# Mutations in a nanobody designed against NirD

The target is NirD, the small subunit of nitrite reductase, from an unclassified Neptuniibacter.

Target sequence: MTTIDSNAEWIDLCSKNDLIPHSGVAAMHEGQQIALFYIPEYENEIFAVGNNDPFSGSNVLSRGLIGDLQGEPMVASPLYKQHFSLSSGACIEEPDVSVPVWPARFVDDQVQIML

Starting nanobody, numbered sequentially along the chain: QVQLVESGGGLVQAGGSLRLSCAVSGRIRANYVMGWFRQAPGKEREFVATIQIFNGYALYADSVKGRFTISRDTAKNMVFLQMNSLKIEDTALYYCAVFEPGIWTKPGSESFVDYWGQGTQVTVSS

Modelled complex:
């Protein structure tokens, strides 16, 4: 029996030149707003999470303050200050709440996410 | 379309161990979450553990922390639940589940599950 492989596809979202270190930008893919954070100090460097803040309903997480909790990259919502892990999407203050995350990378000066 | 097939259930004495497997057929997105839920007779189905496929981030129900371990093998499209120090109250039908993460993804809420397996029975005897 042939093992069915999950064929993940990397897609181009934007140029690496659209990003500013230690800052987030919003990108759009098929109606989904995605917050991209460029943090060169981490091995992965680039993180992708949903831009919608579940507590406000507004697409604002790309404008949040970036931080670090015990080696885990975080963003604080600019509206209600909840913290979301950029690795897992989990909200620290409300463990039952999370935002979606995607694998992200740089290839040939492009930012890619895996769908 | 995704199909999930659980295996590894059975009868085991209290204090024993069992390893459940879930084979995934079909395509799931890289940011999907997989997990295990269970349902004891006369009770609602409850969350046991979840794992994010691409990064391995795992969450556990309080009742199983320290005793159960969820893991995945992305090359084989499989998810596992290692159950140690089993108790009589762990007796249940165990379901594999897959769901795409959303703004309100909750480990304890089955309403977000997109695909369920048929379940595998675990019976813990004294």
């Amino acid at each position: 029996m042939t093992t069915i492989d999950s064929n993940a596809e990397w897609i181009d979202l934007c140029s690496k030149n659209d990003l500013i270190p230690h800052s987030g930008v919003a990108a759009m893919h098929e109606g989904q707003q995605i917050a991209l954070f460029y943090i060169p100090e981490y091995e992965n460097e680039i993180f992708a999470v949903g831009n919608n803040d579940p507590f406000s309903g507004s697409n604002v997480l790309s404008r949040g303050l970036i931080g670090d909790l015990q080696g885990e990259p975080m963003v604080a919502s600019p509206l209600y200050k909840q913290h979301f892990s950029l690795s897992s999407g989990a909200c620290i203050e409300e463990p039952d709440v999370s935002v979606p995350v995607w694998p992200a990378r740089f290839v040939d000066d492009q930012v890619q996410i895996m769908l | 379309q995704v199909q999930l097939v659980e295996s590894g259930g059975g009868l085991v004495q209290a204090g024993g161990s069992l390893r459940l497997s879930c084979a995934v057929s079909g395509r799931i997105r890289a940011n999907y979450v997989m997990g295990w839920f269970r349902q004891a007779p006369g009770k609602e189905r409850e969350f046991v553990a979840t794992i994010q496929i691409f990064n391995g981030y795992a969450l556990y129900a309080d009742s199983v922390k320290g005793r159960f371990t969820i893991s995945r093998d992305t090359a084989k499209n499989m998810v596992f639940l290692q159950m140690n120090s089993l108790k009589i109250e762990d007796t249940a039908l165990y379901y594999c589940a897959v769901f795409e993460p959303g703004i309100w993804t909750k480990p304890g809420s089955e309403s977000f599950v997109d695909y369920w397996g048929q379940g595998t029975q675990v019976t813990v005897s004294s």

All structures, and all judgments of whether a mutation helps or harms binding, are computed rather than measured.

## Q52W

The first candidate carries Q52W, and its predicted hold on the target is much looser. In the parent, the best design so far, Gln52 of CDR2 rests against target Ser88 and hydrogen-bonds to its backbone. Tryptophan replaces a slender, flexible amide with a rigid double ring that may fit poorly here, although the modelled complex is too uncertain to show this.

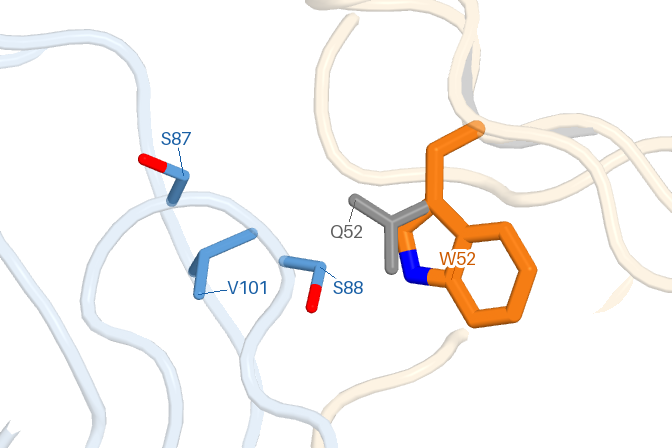
Q52W overlaid on the parent's pose near target Ser87, Ser88 and Val101, with the old side chain gray, the new one orange and target residues blue. Throughout, dashed lines are the polar contacts of just the one model drawn; the description keeps to bonds found in a majority of the models.

## N31Y

N31Y leaves the predicted hold looser than the parent's. Asn31, in CDR1, hydrogen-bonds to the backbone of target Val101 and lies against target Trp102. The longer tyrosine probably cannot reproduce that bond, but its contacts cannot be assigned reliably. The starting design remains the parent.

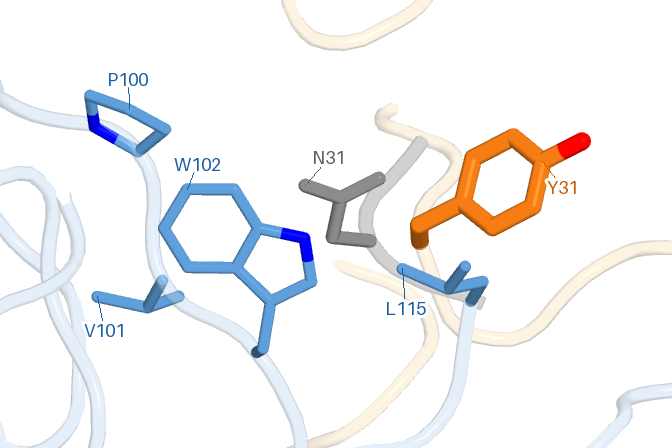
N31Y overlaid on the parent's pose beside target Pro100, Val101, Trp102 and Leu115.

## N31Y and W104P

With N31Y and W104P, the binder is predicted to grip the target much worse. Besides changing CDR1, this candidate removes Trp104 of CDR3, which covers target Pro54, Phe55 and Val97. No dependable arrangement emerges. The setback exceeds that of N31Y alone, suggesting that losing the broad indole ring is costly in this background.

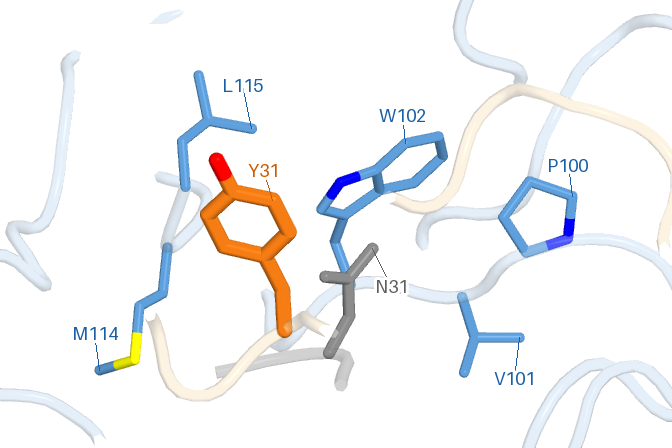
N31Y near target Pro100, Val101, Trp102, Met114 and Leu115.

## N31Y, V33I, G102V and G108N

The candidate combining N31Y, V33I, G102V and G108N is predicted to bind more favorably than the parent, and its position on the target shifts. In CDR1, Tyr31 gives up the bond to target Val101 but lies against target Trp102 and Leu115, hydrophobic partners suited to an aromatic ring. Binder residue 33 makes no lasting contact as either valine or isoleucine.

In CDR3, Val102 grazes target Gln32 and Pro100, where glycine grazed Val99 and Pro100. Asn108 reaches target Asp96, which glycine did not, and binder Lys106 gains contact with target Val97. Since N31Y alone is unfavorable, its benefit, if any, appears to depend on the accompanying mutations. No single one can be credited, and all four pass into the new parent.

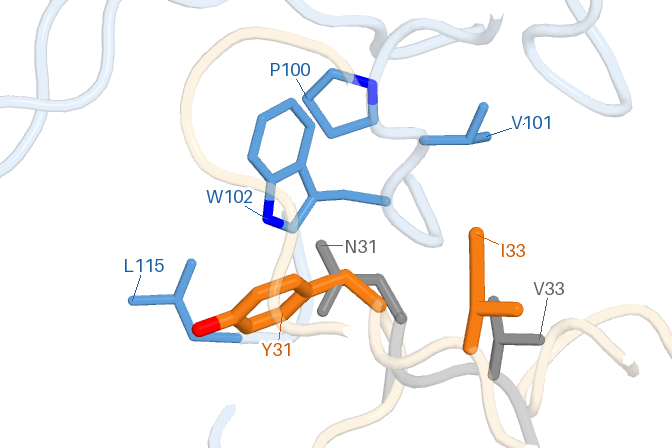
N31Y and V33I, with target Pro100, Val101, Trp102 and Leu115.

## Q52W

Predicted binding after Q52W is much weaker than in the new parent. Binder Gln52 has kept its contact and backbone hydrogen bond with target Ser88 through the shift, whereas the tryptophan candidate cannot be placed with confidence. The parent is retained.

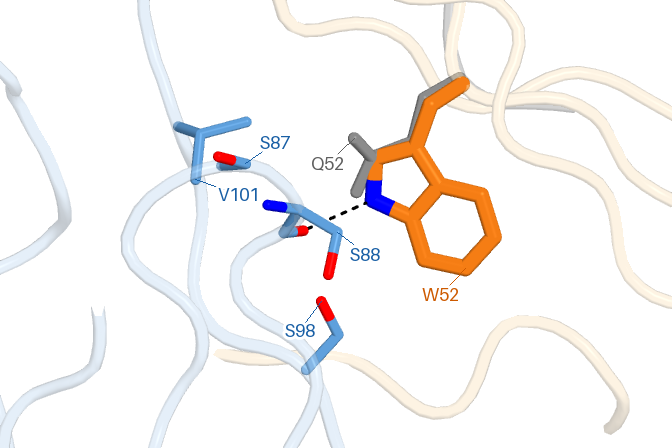
Q52W beside target Ser87, Ser88, Ser98 and Val101.

## W104P and K106R

For the candidate with W104P and K106R, both in CDR3, predicted affinity rises. Trp104 lay against target Pro54 and Val97; proline keeps the contact with Pro54 and meets target Asn52, which binder Ile103 releases. Arg106 preserves lysine's contacts with target Asp96 and Val97 and adds a salt bridge to target Glu94.

Proline may stiffen the loop, and arginine's broad guanidinium group suits an acidic surface, but their contributions cannot be separated. The earlier loss with W104P evidently does not make tryptophan indispensable. Both mutations are carried forward.

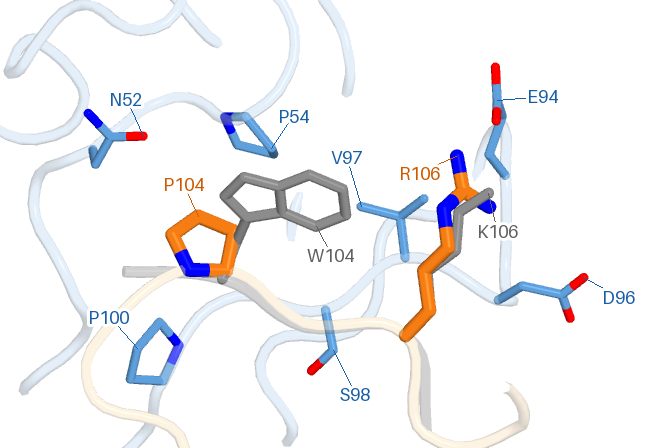
W104P and K106R among target Asn52, Pro54, Glu94, Asp96, Val97, Ser98 and Pro100.

## F54S

The mutation F54S makes the modelled hold much looser. Phe54 of CDR2 spans a hydrophobic stretch of target loop comprising Val101, Trp102 and Pro103. The small, polar serine reaches only Pro103, so lost nonpolar contact is the likely cause. Binder Arg27 and Thr74 gain interactions with target Asn7, but these do not compensate, and the parent stands.

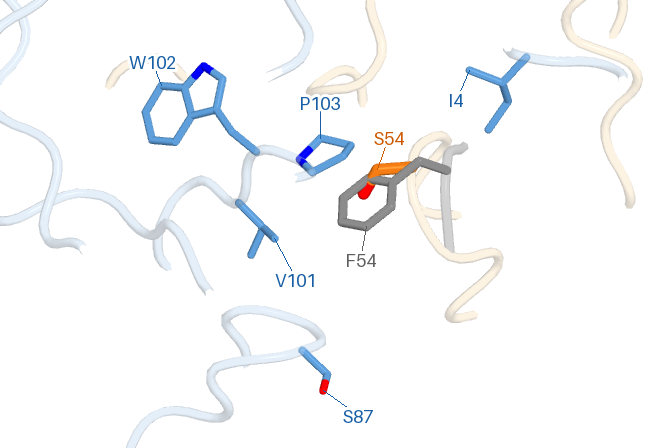
F54S near target Ile4, Ser87, Val101, Trp102 and Pro103.

## Q52W

Q52W leaves the computed hold far looser than that of the current parent. Glutamine's bond to the backbone of target Ser88 again gives way to an unresolved complex. The remodelled CDR3 has not made tryptophan acceptable in CDR2.

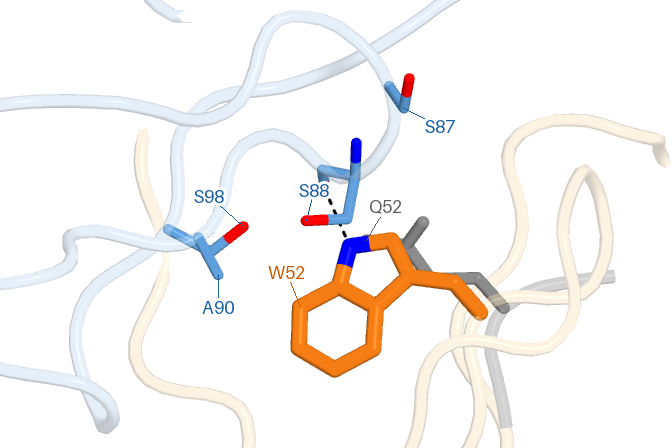
Q52W with target Ser87, Ser88, Ala90 and Ser98.

## Y57R

With Y57R, the binder is expected to grip the target much worse. Tyr57 of CDR2 lies over target Ser88 and Ala90, small, uncharged loop residues that a flat ring can cover. A flexible, charged arginine plausibly suits them less well, though the model offers no trustworthy contacts to confirm it. Tyrosine is kept.

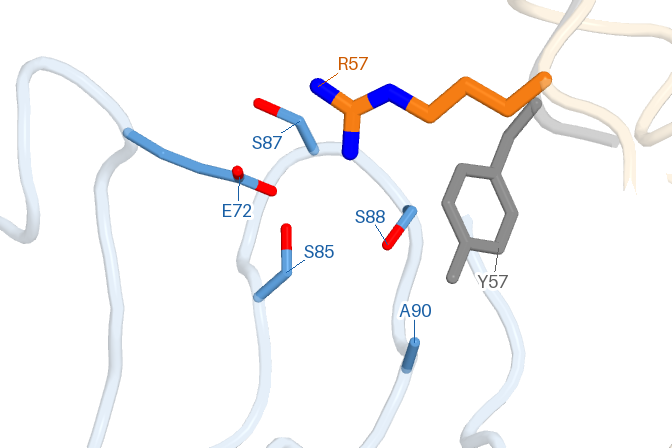
Y57R overlaid on the parent's pose near target Glu72, Ser85, Ser87, Ser88 and Ala90.

## Q52W and P107V

In simulations, the candidate with Q52W and P107V is predicted to bind far less favorably than the parent. Here binder Trp52 can be placed: it keeps the hydrogen bond to the backbone of target Ser88, touches target Ser88, Ala90 and Ser98, and also bonds to Ser98. In CDR3, Val107 trades proline's contact with target Ser98 for contact and a main-chain hydrogen bond with target Asp96.

Elsewhere, binder Arg27 meets target Asn7 and binder Asn55 meets target Ser88, while binder Phe54 gains target Ser87 but loses Trp102. That displacement from the hydrophobic stretch may matter, but the contacts alone do not explain so large a loss. Neither mutation is kept.

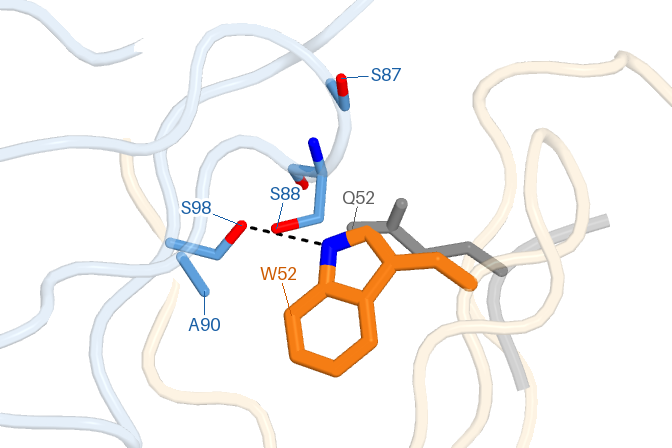
Q52W beside target Ser87, Ser88, Ala90 and Ser98.

## Q52L and P107K

Binding after Q52L and P107K is predicted to be much weaker. Leucine is close to glutamine in size but has no side-chain group to bond with target Ser88. Lysine replaces the rigid binder Pro107, which rests on target Ser98, with a flexible charge. The complex is poorly defined, and either mutation could be responsible.

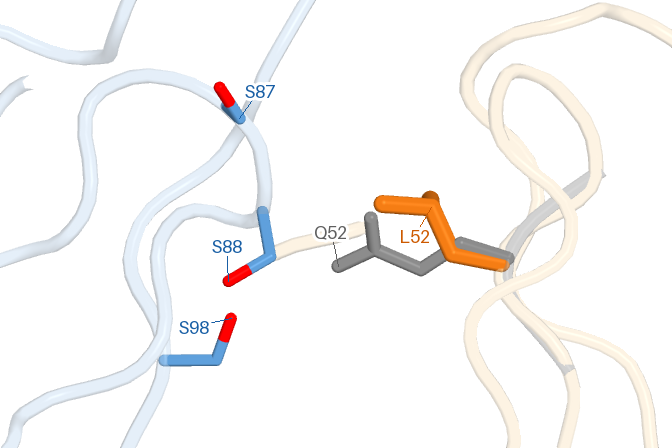
Q52L overlaid on the parent's pose near target Ser87, Ser88 and Ser98.

## N108R

For the N108R candidate, computed affinity rises relative to the parent. Asn108 of CDR3 touches target Asp96 and hydrogen-bonds to it; arginine forms a salt bridge with the same residue. Because this is the only mutation, the gain belongs to it, most plausibly through pairing a positive side chain with the carboxylate. This candidate becomes the parent.

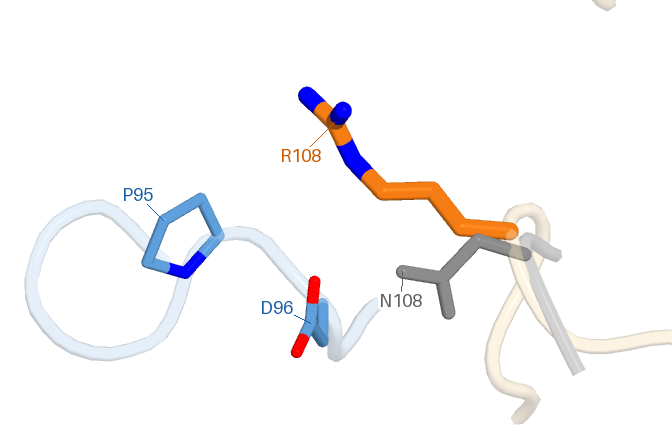
N108R beside target Pro95 and Asp96.

## F54S and P107V

Combining F54S and P107V makes the predicted hold much looser. Binder Ser54 again keeps target Pro103 while losing Val101 and Trp102. Binder Val107 lies against target Asp96 and pairs with its backbone, where proline only brushed Asp96 and Ser98.

Binder Arg27 also gains contact and a hydrogen bond with target Asn7, and binder Arg106 recovers a salt bridge to target Glu94 that this parent lacks. These additions do not offset the loss, which resembles that of F54S alone, and the parent is unchanged.

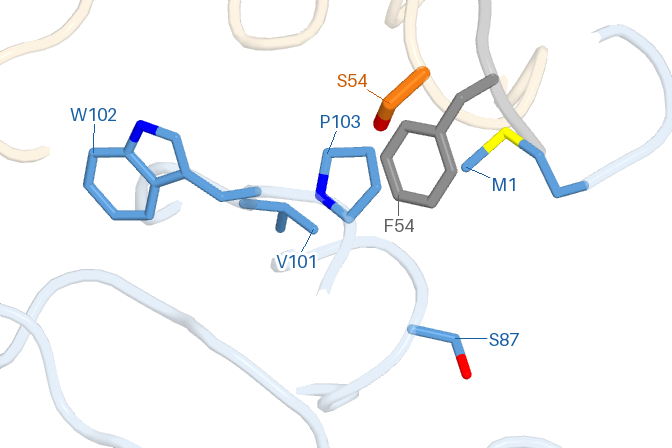
F54S near target Met1, Ser87, Val101, Trp102 and Pro103.

## P101A

P101A leaves the modelled hold far looser than the parent's. Pro101 of CDR3 makes only glancing contact with target Pro100 and Trp102, yet with alanine no convincing complex is obtained. Such marginal contacts do not explain the result. Proline may instead hold CDR3 in a shape that presents its other residues to the target, and it is retained.

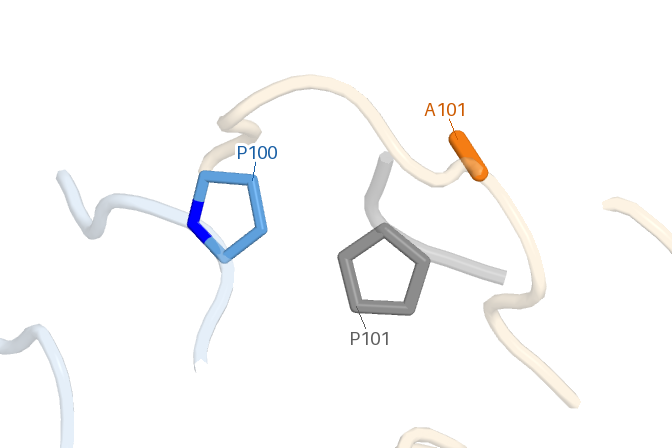
P101A overlaid on the parent's pose next to target Pro100.

## Q52W

With Q52W, the parent bearing Arg108 is predicted to grip the target much worse. Binder Gln52 still bonds to the backbone of target Ser88, and its replacement again leaves the binding geometry uncertain. Tryptophan's consistent cost across backgrounds suggests a local requirement for glutamine's shape and polarity.

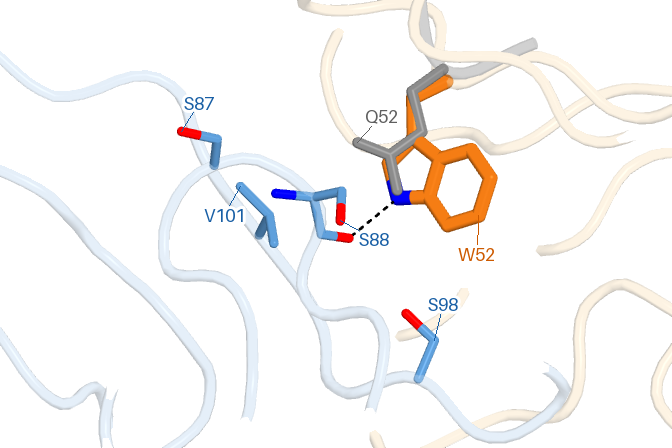
Q52W with target Ser87, Ser88, Ser98 and Val101.

## R27K, F54I, T105S and R108D

The candidate carrying R27K, F54I, T105S and R108D is computed to bind far less favorably than the parent. In the parent, Arg27 of CDR1 forms a salt bridge with Glu9 in a target helix, and binder Phe54 covers target Val101, Trp102 and Pro103. In CDR3, Thr105 pairs through its backbone with target Ser98, and Arg108 bridges to target Asp96.

Lysine and serine are conservative replacements, whereas isoleucine removes the aromatic face and aspartate puts a negative charge where it could repel target Asp96. The latter two are the likelier liabilities, but the complex is too uncertain to apportion the loss. None is adopted.

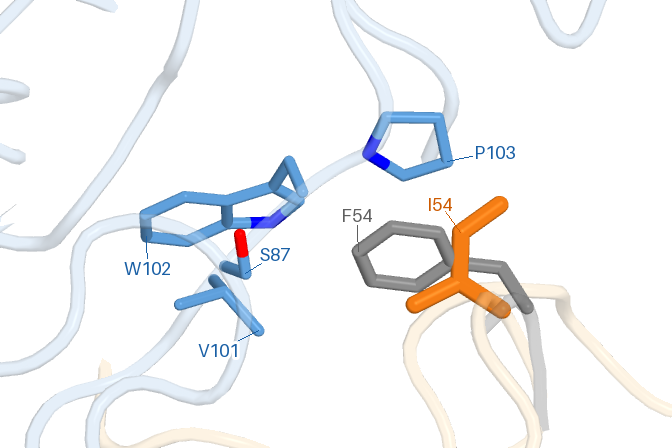
F54I overlaid on the parent's pose near target Ser87, Val101, Trp102 and Pro103.

## Y57F, I103Y, P104R and T105S

Predicted binding after Y57F, I103Y, P104R and T105S is much weaker. Binder Phe57 keeps target Ser88 but loses Ala90. Binder Tyr103 reaches target Asn52, where isoleucine only skimmed target Pro100, while binder Arg104 keeps target Pro54 and loses Asn52. Binder Ser105 preserves the main-chain pairing with target Ser98 and gains further hydrogen bonding there.

Nearby, binder Pro101 settles against target Pro100, and binder Val102 exchanges packing against target Gln32 for a backbone hydrogen bond. These modest exchanges do not account for the size of the loss. Removing the loop constraint of binder Pro104 may contribute, but no mutation is isolated, and the parent is retained.

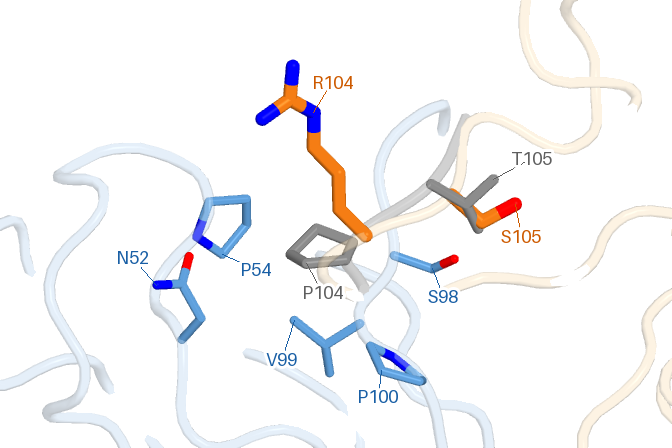
P104R and T105S near target Asn52, Pro54, Ser98, Val99 and Pro100.

## The resulting design

The best design is the N108R candidate, which differs from the start by N31Y, V33I, G102V, W104P, K106R and G108R. It is predicted to bind far better than the starting nanobody, through a confidently modelled interface.

Final sequence: QVQLVESGGGLVQAGGSLRLSCAVSGRIRAYYIMGWFRQAPGKEREFVATIQIFNGYALYADSVKGRFTISRDTAKNMVFLQMNSLKIEDTALYYCAVFEPVIPTRPRSESFVDYWGQGTQVTVSS

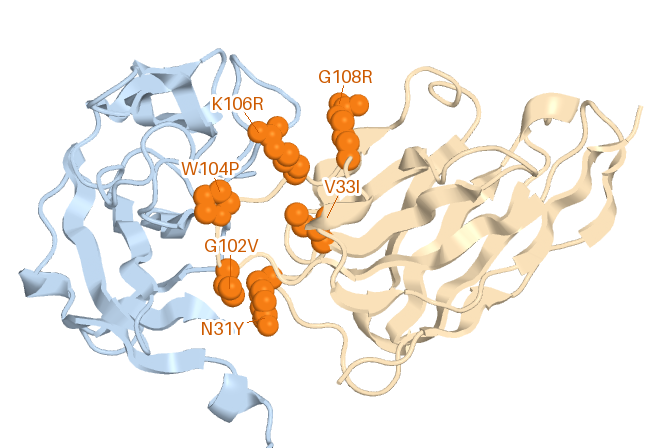
The whole final complex, with the target pale blue, the binder pale orange and the side chains that differ from the start as orange spheres.

## What the predictions favor against NirD

The predictions favor hydrophobic cover for the target's Val101, Trp102 and Pro103, supplied by an aromatic ring at binder position 54. Binder Arg29, Ala30 and Tyr31 extend that cover to target Met114 and Leu115, although tyrosine is favored only in combination with other mutations. The target loop from Ser87 to Ala90 is best served by binder Gln52 and Asn55, which bond to its backbone, and by the ring of binder Tyr57.

Acidic target residues favor positive partners, most clearly binder Arg108 at target Asp96, with binder Arg27 at target Glu9 in a similar but less tested role. CDR3 appears to need a particular shape: Pro101 is retained, Val102 meets target Gln32, the compact Pro104 meets target Asn52 and Pro54, and Thr105 pairs with the backbone of target Ser98.

The predictions argue against tryptophan at binder position 52, serine at 54, arginine at 57 and alanine at 101. Leucine at 52, isoleucine at 54, replacements of Pro107 and aspartate at 108 are also suspect, though seen only in combinations. Additional contacts elsewhere do not appear to repay disturbing the glutamine and phenylalanine of CDR2.